# A nanobody against an Afipia 2'-5' RNA ligase

The target was the 2'-5' RNA ligase of an Afipia species, or possibly one domain of it. In this account, every structure and every effect on binding was calculated, and none was measured.

Target sequence: MAVFMRNSPLQLPLAFEHPLADDFVFFALLPPRESCPAIIELAKRCRADLGLRGAVFAPDRFHVSLHGFGPYSGLPGDVVAMARTAAASISAPVFDVVFDRAVSFWTKRPRRPFVLRAGGDVVALSAFHRTLGLALTRSGLSRVNSHFTPHMTLLYDRVLVPEHEIETMRWTVREFVLIHSLQGQTRYIELGRWPLQDC

Starting nanobody: QVQLQESGGGLVQPGGSLRLSCAASGSLFENNTMGWYRQTPGNQRELVATIDHIGYIRYADSLKGRFTISRENAENTVYLQMNSLKPEDTAIYYCKYAGVDLDGQIETYWGQGTQVTVSS

Backbone model:
Amino acid sequence: MAVFMRNSPLQLPLAFEHPLADDFVFFALLPPRESCPAIIELAKRCRADLGLRGAVFAPDRFHVSLHGFGPYSGLPGDVVAMARTAAASISAPVFDVVFDRAVSFWTKRPRRPFVLRAGGDVVALSAFHRTLGLALTRSGLSRVNSHFTPHMTLLYDRVLVPEHEIETMRWTVREFVLIHSLQGQTRYIELGRWPLQDC
Amino acid sequence: QVQLQESGGGLVQPGGSLRLSCAASGSLFENNTMGWYRQTPGNQRELVATIDHIGYIRYADSLKGRFTISRENAENTVYLQMNSLKPEDTAIYYCKYAGVDLDGQIETYWGQGTQVTVSS
Repeated sequence: MAVFMRNSPLQLPLAFEHPLADDFVFFALLPPRESCPAIIELAKRCRADLGLRGAVFAPDRFHVSLHGFGPYSGLPGDVVAMARTAAASISAPVFDVVFDRAVSFWTKRPRRPFVLRAGGDVVALSAFHRTLGLALTRSGLSRVNSHFTPHMTLLYDRVLVPEHEIETMRWTVREFVLIHSLQGQTRYIELGRWPLQDC
Repeated sequence: QVQLQESGGGLVQPGGSLRLSCAASGSLFENNTMGWYRQTPGNQRELVATIDHIGYIRYADSLKGRFTISRENAENTVYLQMNSLKPEDTAIYYCKYAGVDLDGQIETYWGQGTQVTVSS
């Protein structure tokens, strides 16, 4: 029996809500711990100024997504292995993330992401995304989407906010992570973490 | 928001072949996986085969070699070629589309199901 139903009955103290839940694996940039209070304060200020009511994310949920894989039924060990091999091959310099705009992304769900993004050029971040994509191809994964919409979600809300300027949020990216996300779960599982190089 | 149109099921003799197809339309996702699951009465759906948008394929171990999944990206259509069919392959076959939005949330859609019956 291949993918079995042995996902099934008694895996954990608390059973999965959906036995056919999918797995998503993605690379991400996490803001450093010392930047999180400033991010939270910015989010709270935006929330107050714009009349938003959604809860600001907990610090361990903030991230900027890079390349992703899946979704899959069951976490594929070979995809994870190839992703780890690609990540380990990267020697790239540290760079800054710079966000100076906020906006709501439209979705069909009533609570929509309110996100930070860059209004201008994202040369270093885009170059890193491209470097990672090339390394993934060399490790045996096909090149993932060339489209890249760098952003960081602060909260979900029903109010759609048009793009506007904010106080610049900046931090230095010194490492990147591989994350496992399971459908219906709010907790991310770290699969790996790799440093970037000081110049 | 994603609509799935399945076709290709029916009645076949043992040893015969069928080709299932499933076309996805609507508000599609760049990161997505399509595939086939099957279900017999009283049992949970079980994986048959999946293929993601970049061509990574998985099969149920017991079906590898007899079934082949393929995908036409331009039409967002997945095909399941089923050869050397056996009575135990009798089941309802469901198309599944699972997409990931820009915020990393997974959305799952199922087709209506297509009956495949292999005469005993």

Numbering runs sequentially along each chain. The site on the target included a loop bearing P71, Y72 and S73, strand residues such as F24 and Y156, and further loops presenting the charges of D22 and R109. Each design made one substitution in the working design, initially the starting nanobody, and was compared with it.

## E30→Q

In the binder's CDR1, E30 formed a hydrogen bond with the target's H147. Removing its charge with glutamine was predicted to be tolerated. Q30 lay against target H147 and N145, bonding to the latter, so one polar contact may have replaced another. The working design kept glutamate.

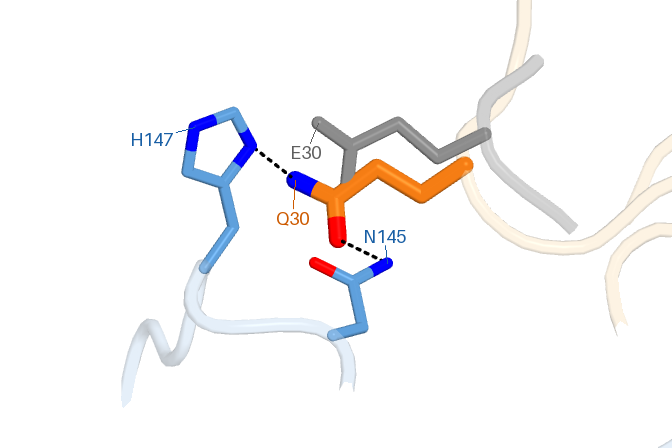
E30→Q near target N145 and H147, with the old side chain gray, the new one orange and target residues blue. In every panel, a dashed line is a polar contact in that particular model; the description keeps to bonds found in a majority of the models.

## E30→N

The same glutamate, partner of target H147, was next shortened to asparagine. Predicted affinity held steady. N30 only grazed the histidine, suggesting that the original bond contributed little. The substitution was not retained.

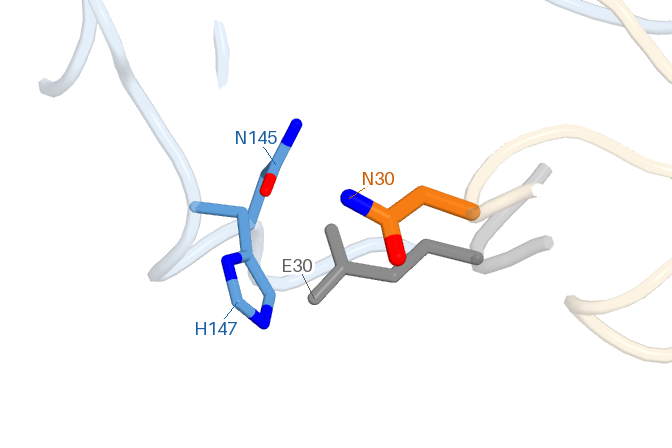
E30→N beside target N145 and H147.

## N31→L

Binder N31, also in CDR1, brushed the target's F24, G68, G70 and P71. Leucine here was predicted to improve binding, and entered the working design. L31 packed against target F24, where a nonpolar side chain probably suited the aromatic ring better than an amide that favors water. Contacts in the binder's CDR3 also shifted and may have contributed.

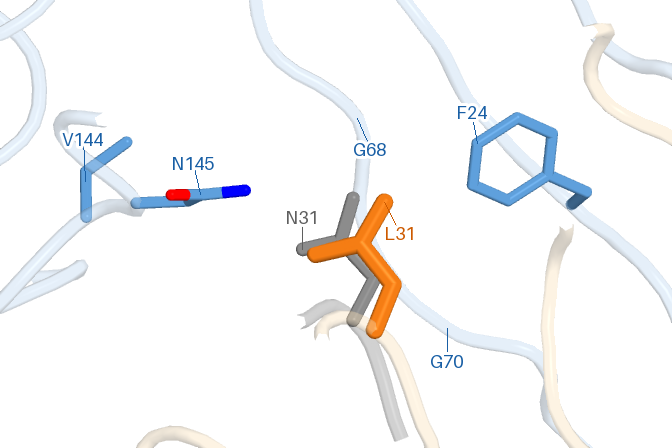
N31→L with target F24, G68 and G70.

## R58→N

From CDR2, binder R58 hydrogen-bonded to the backbone of target S73 and G74. With asparagine, the modelled complex was about as stable as before. The shorter N58 reached only S73, implying that the positive charge was dispensable. Arginine stayed in the working design.

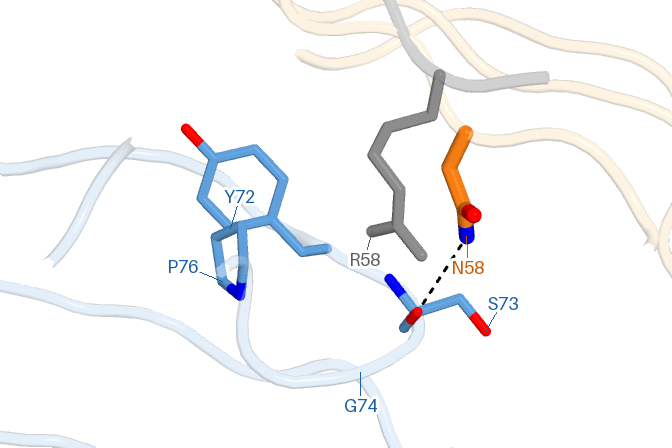
R58→N alongside target S73 and G74.

## V100→E

Binder V100 in CDR3 rested on the target's F24 and P71. Its replacement by glutamate was predicted to be severely damaging, and was discarded. E100 occupied the same spot, while contacts further along CDR3 rearranged. The likely cost was drawing a carboxylate out of water onto nonpolar rings that could not compensate its charge.

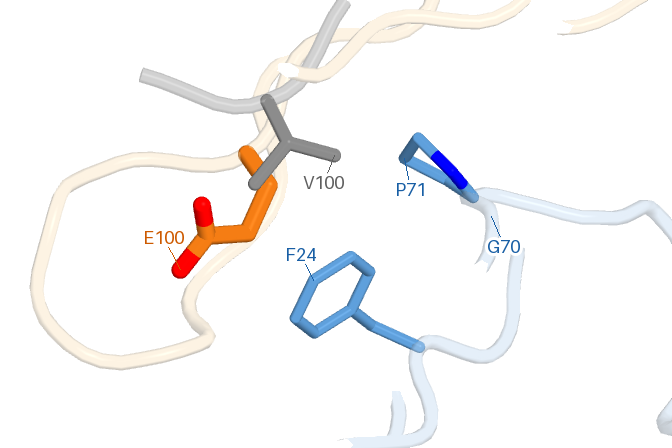
V100→E against target F24 and P71.

## R58→Q

Binder R58, still bonded to the backbone of target S73 and G74, was changed to glutamine. Predicted affinity rose, and the substitution was carried forward. Q58 preserved those bonds and added packing against target Y72. One methylene longer than asparagine and more compact than arginine, glutamine seemed to have the reach to do both.

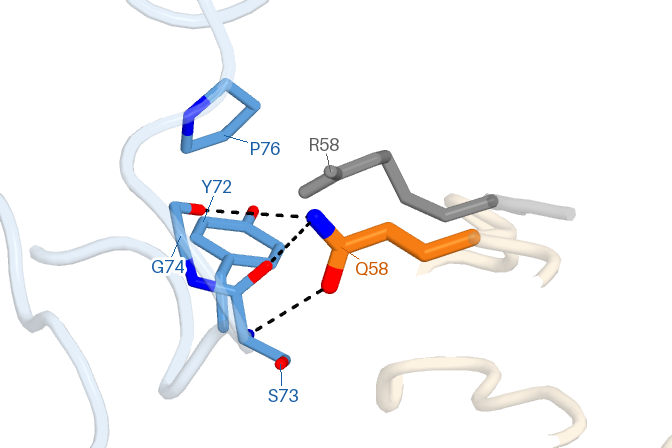
R58→Q with target Y72, S73 and G74.

## L31→S

Binder L31, by now lying against target F24 and G68, was replaced with serine. This design was less likely to bind, by the model, so leucine remained. S31 left both partners and merely skimmed target N145. Like the original asparagine, a small polar residue apparently left a useful nonpolar surface uncovered.

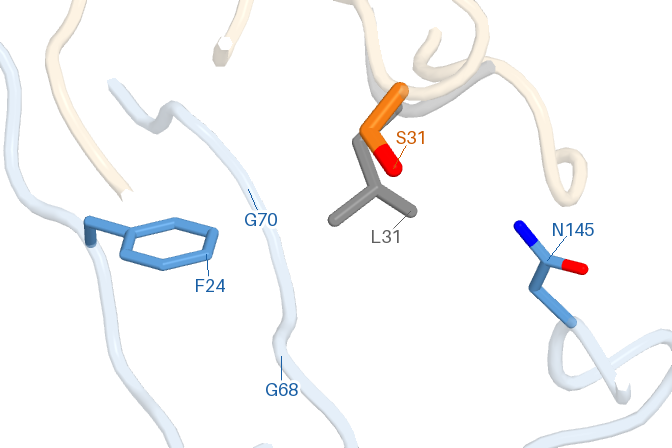
L31→S near target F24, G68 and N145.

## K96→N

At the base of CDR3, binder K96 formed a salt bridge with target D22. Asparagine made no appreciable difference to predicted binding and was not adopted. N96 had no lasting contact with the target. The bridge may have been worth little, since pairing charges often only repays the cost of stripping away their water.

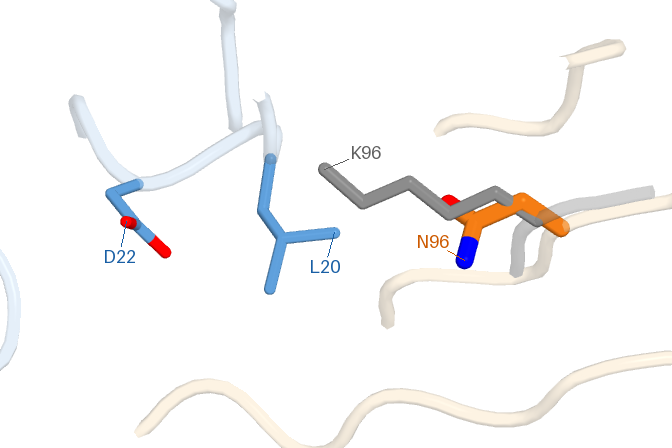
K96→N near target L20 and D22.

## I106→A

Binder I106 in CDR3 packed against target D22, P71 and Q183, and its backbone bonded to target R109. Trimming it to alanine was predicted to destabilize the complex greatly, and isoleucine was kept. Of those partners, A106 retained only Q183. A methyl group probably could not fill the space between these separate stretches of the target chain.

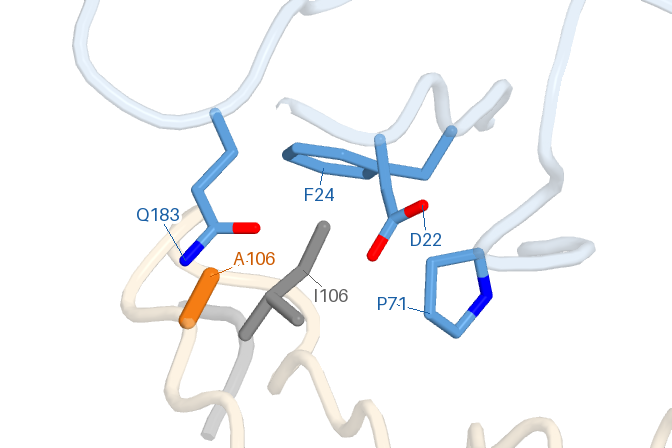
I106→A among target D22, F24, P71 and Q183.

## Y56→V

In CDR2, binder Y56 covered target Y72, P76, D78 and V79, and hydrogen-bonded to D78. The model tolerated valine, with no clear change in predicted affinity. V56 still touched Y72 and V79, which may have been the contacts that mattered, although gains elsewhere could have offset the loss. Tyrosine stayed.

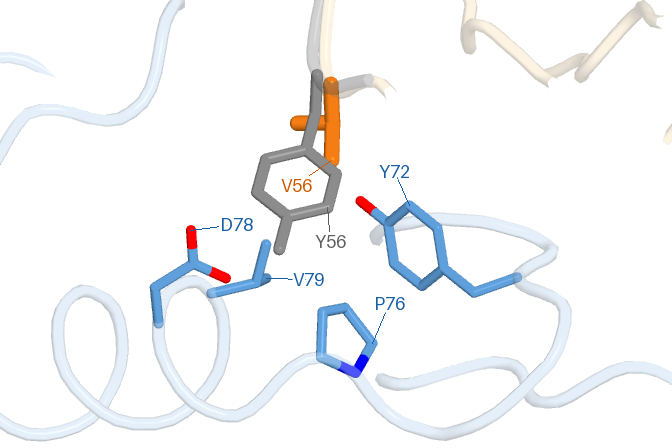
Y56→V with target Y72, P76, D78 and V79.

## L102→M

Binder L102 in CDR3 made only glancing contact with target F105 and H151. Methionine was predicted to be neutral and was not carried forward. M102 settled against target F105 and T149, as might suit a flexible nonpolar chain, but the closer fit brought no evident benefit.

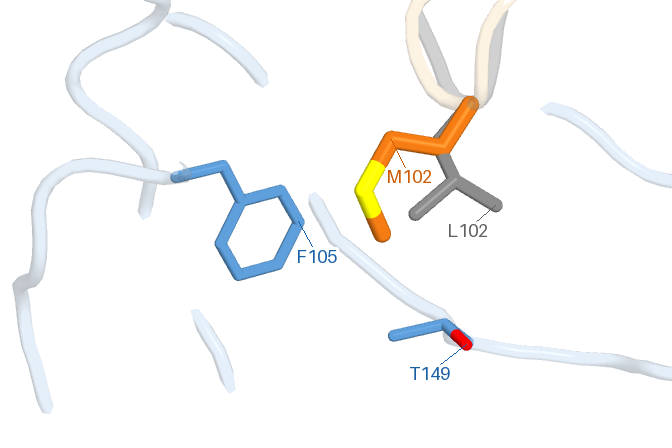
L102→M beside target F105 and T149.

## N32→Q

Binder N32 in CDR1 scarcely met target G70 and P71. Lengthening it to glutamine left predicted binding essentially unchanged. Q32 was just as loosely engaged, suggesting that neither amide had much to do there. The working design kept asparagine.

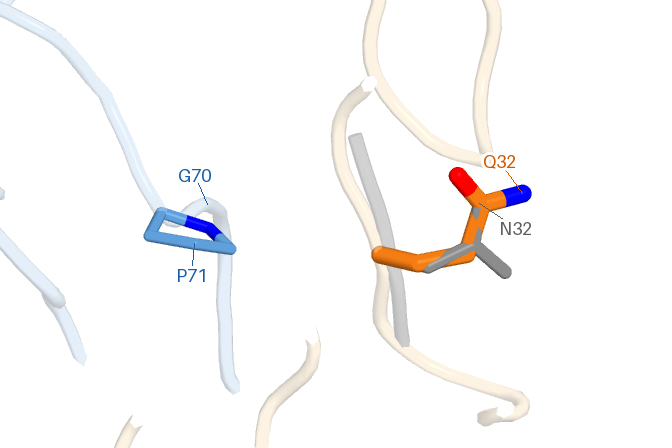
N32→Q near target G70 and P71.

## D101→S

Binder D101 in CDR3 had initially paired with target R109, but in the working design it only brushed target T107. Serine was predicted to be tolerated, and was not retained. S101 lightly touched R109 while neighboring hydrogen bonds reshuffled. The acid's intermittent salt bridge was probably not a mainstay.

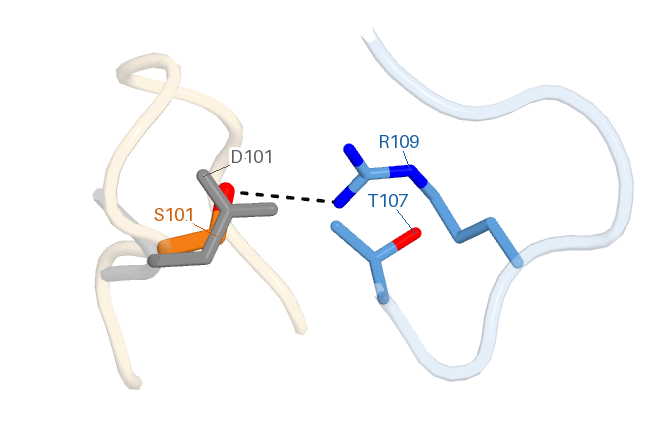
D101→S near target T107 and R109.

## D52→T

In CDR2, binder D52 both packed against and hydrogen-bonded to target Y72. Threonine was predicted to stabilize the complex, and joined the working design. T52 kept the packing without the bond, and binder E30 regained its bond to target H147. An uncharged side chain with a methyl group may have been easier to bury beside the ring than a carboxylate.

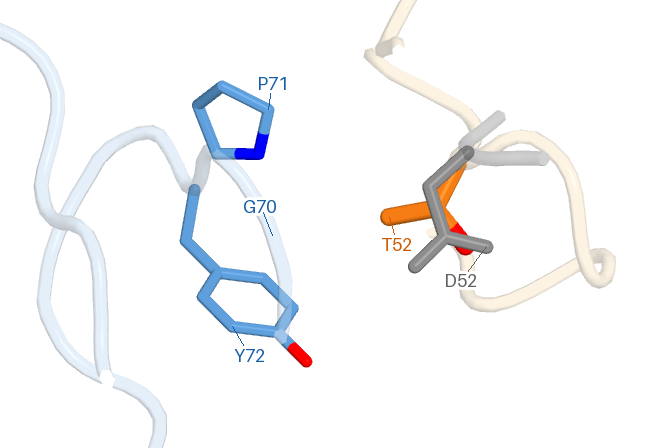
D52→T with target P71 and Y72.

## Q105→R

Binder Q105 in CDR3 lay against target Y156 and formed a hydrogen bond with it. On substitution with arginine, predicted affinity neither rose nor fell appreciably. R105 packed on target Y156 and R109 and bonded to T107 and the R111 backbone, but repulsion from R109 may have cancelled these gains. Glutamine remained.

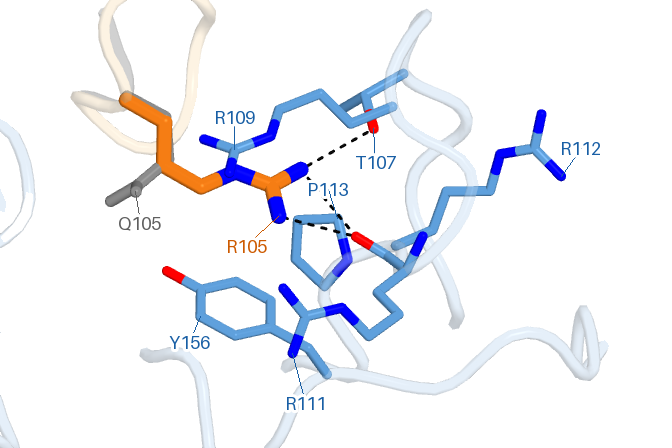
Q105→R among target T107, R109, R111 and Y156.

## L102→R

Binder L102, now packed against target F105 and T149, was exchanged for arginine. The design was about as likely to bind, by the model, and leucine was kept. R102 held on to F105 alone. Its long aliphatic stem could perhaps stand in for leucine while the charge stayed in water.

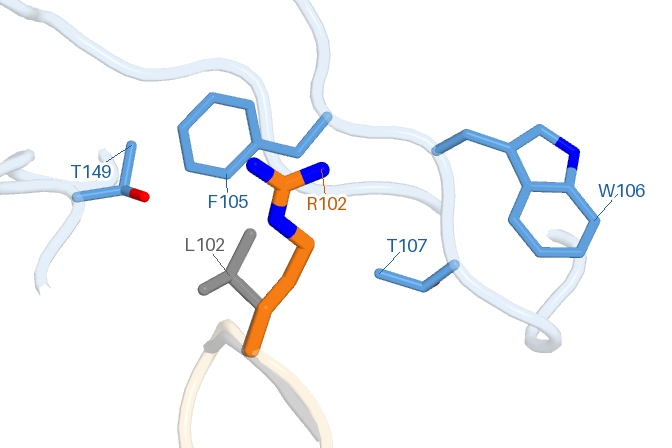
L102→R beside target F105 and T149.

## H53→R

Binder H53 in CDR2 made marginal contact with target R143. Arginine had no clear effect on predicted binding and was not adopted. R53 brought a like charge near R143, but two flexible side chains at the rim could plausibly be screened by solvent.

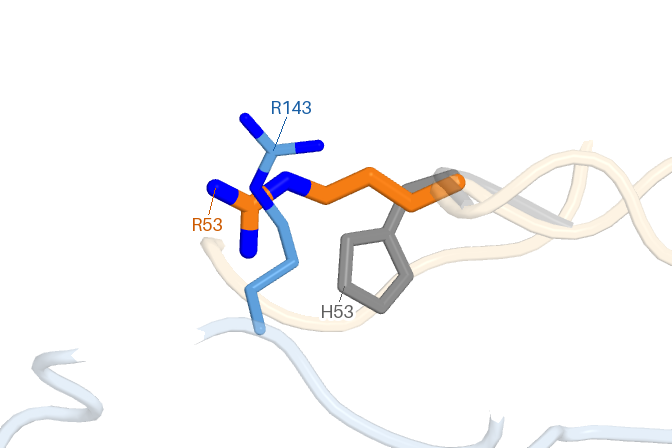
H53→R near target R143.

## D103→S

Binder D103 in CDR3 rested on target P113 and hydrogen-bonded to target H151, T153 and Y156. Serine was predicted to impair binding, so aspartate stayed. S103 touched P113 and Y156 but lost the hydrogen bonds. A short hydroxyl side chain probably could not replace a carboxylate that accepted bonds from several directions.

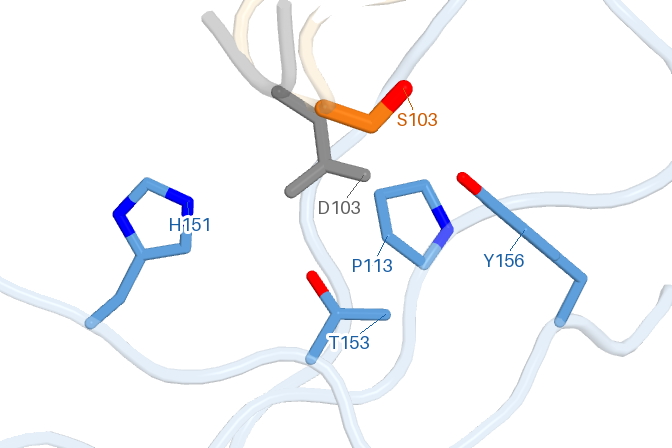
D103→S among target P113, H151, T153 and Y156.

## The resulting design

The best design overall combined N31→L, R58→Q and D52→T. It was predicted to bind far better than the starting nanobody, with a confidently modelled interface.

Final sequence: QVQLQESGGGLVQPGGSLRLSCAASGSLFELNTMGWYRQTPGNQRELVATITHIGYIQYADSLKGRFTISRENAENTVYLQMNSLKPEDTAIYYCKYAGVDLDGQIETYWGQGTQVTVSS

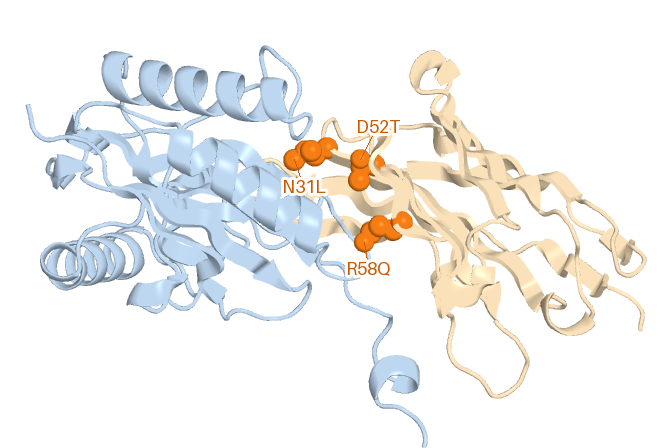
The whole final complex, with the target pale blue, the binder pale orange and the side chains that differ from the start as orange spheres.

## What the target wants from a binder

The predictions favored nonpolar cover for the target surface around F24 and P71, supplied by binder L31, V100 and I106. A charge at position 100 and truncation at 106 were the most damaging substitutions, and small polar residues at 31 fared worse than leucine.

Beside target Y72, the model preferred uncharged residues of moderate size: threonine at binder position 52, and glutamine at 58, long enough to reach the backbone of target S73 and G74. The polar cluster of target H151, T153 and Y156 favored aspartate over serine at binder position 103.

Binder positions 30, 32, 53, 56, 96, 101, 102 and 105 accepted the substitutions tried without predicted gain, and new arginines offered no advantage. The predictions thus favored preserving the nonpolar core and the D103 hydrogen bonds, while avoiding charge or lost bulk against target F24 and P71.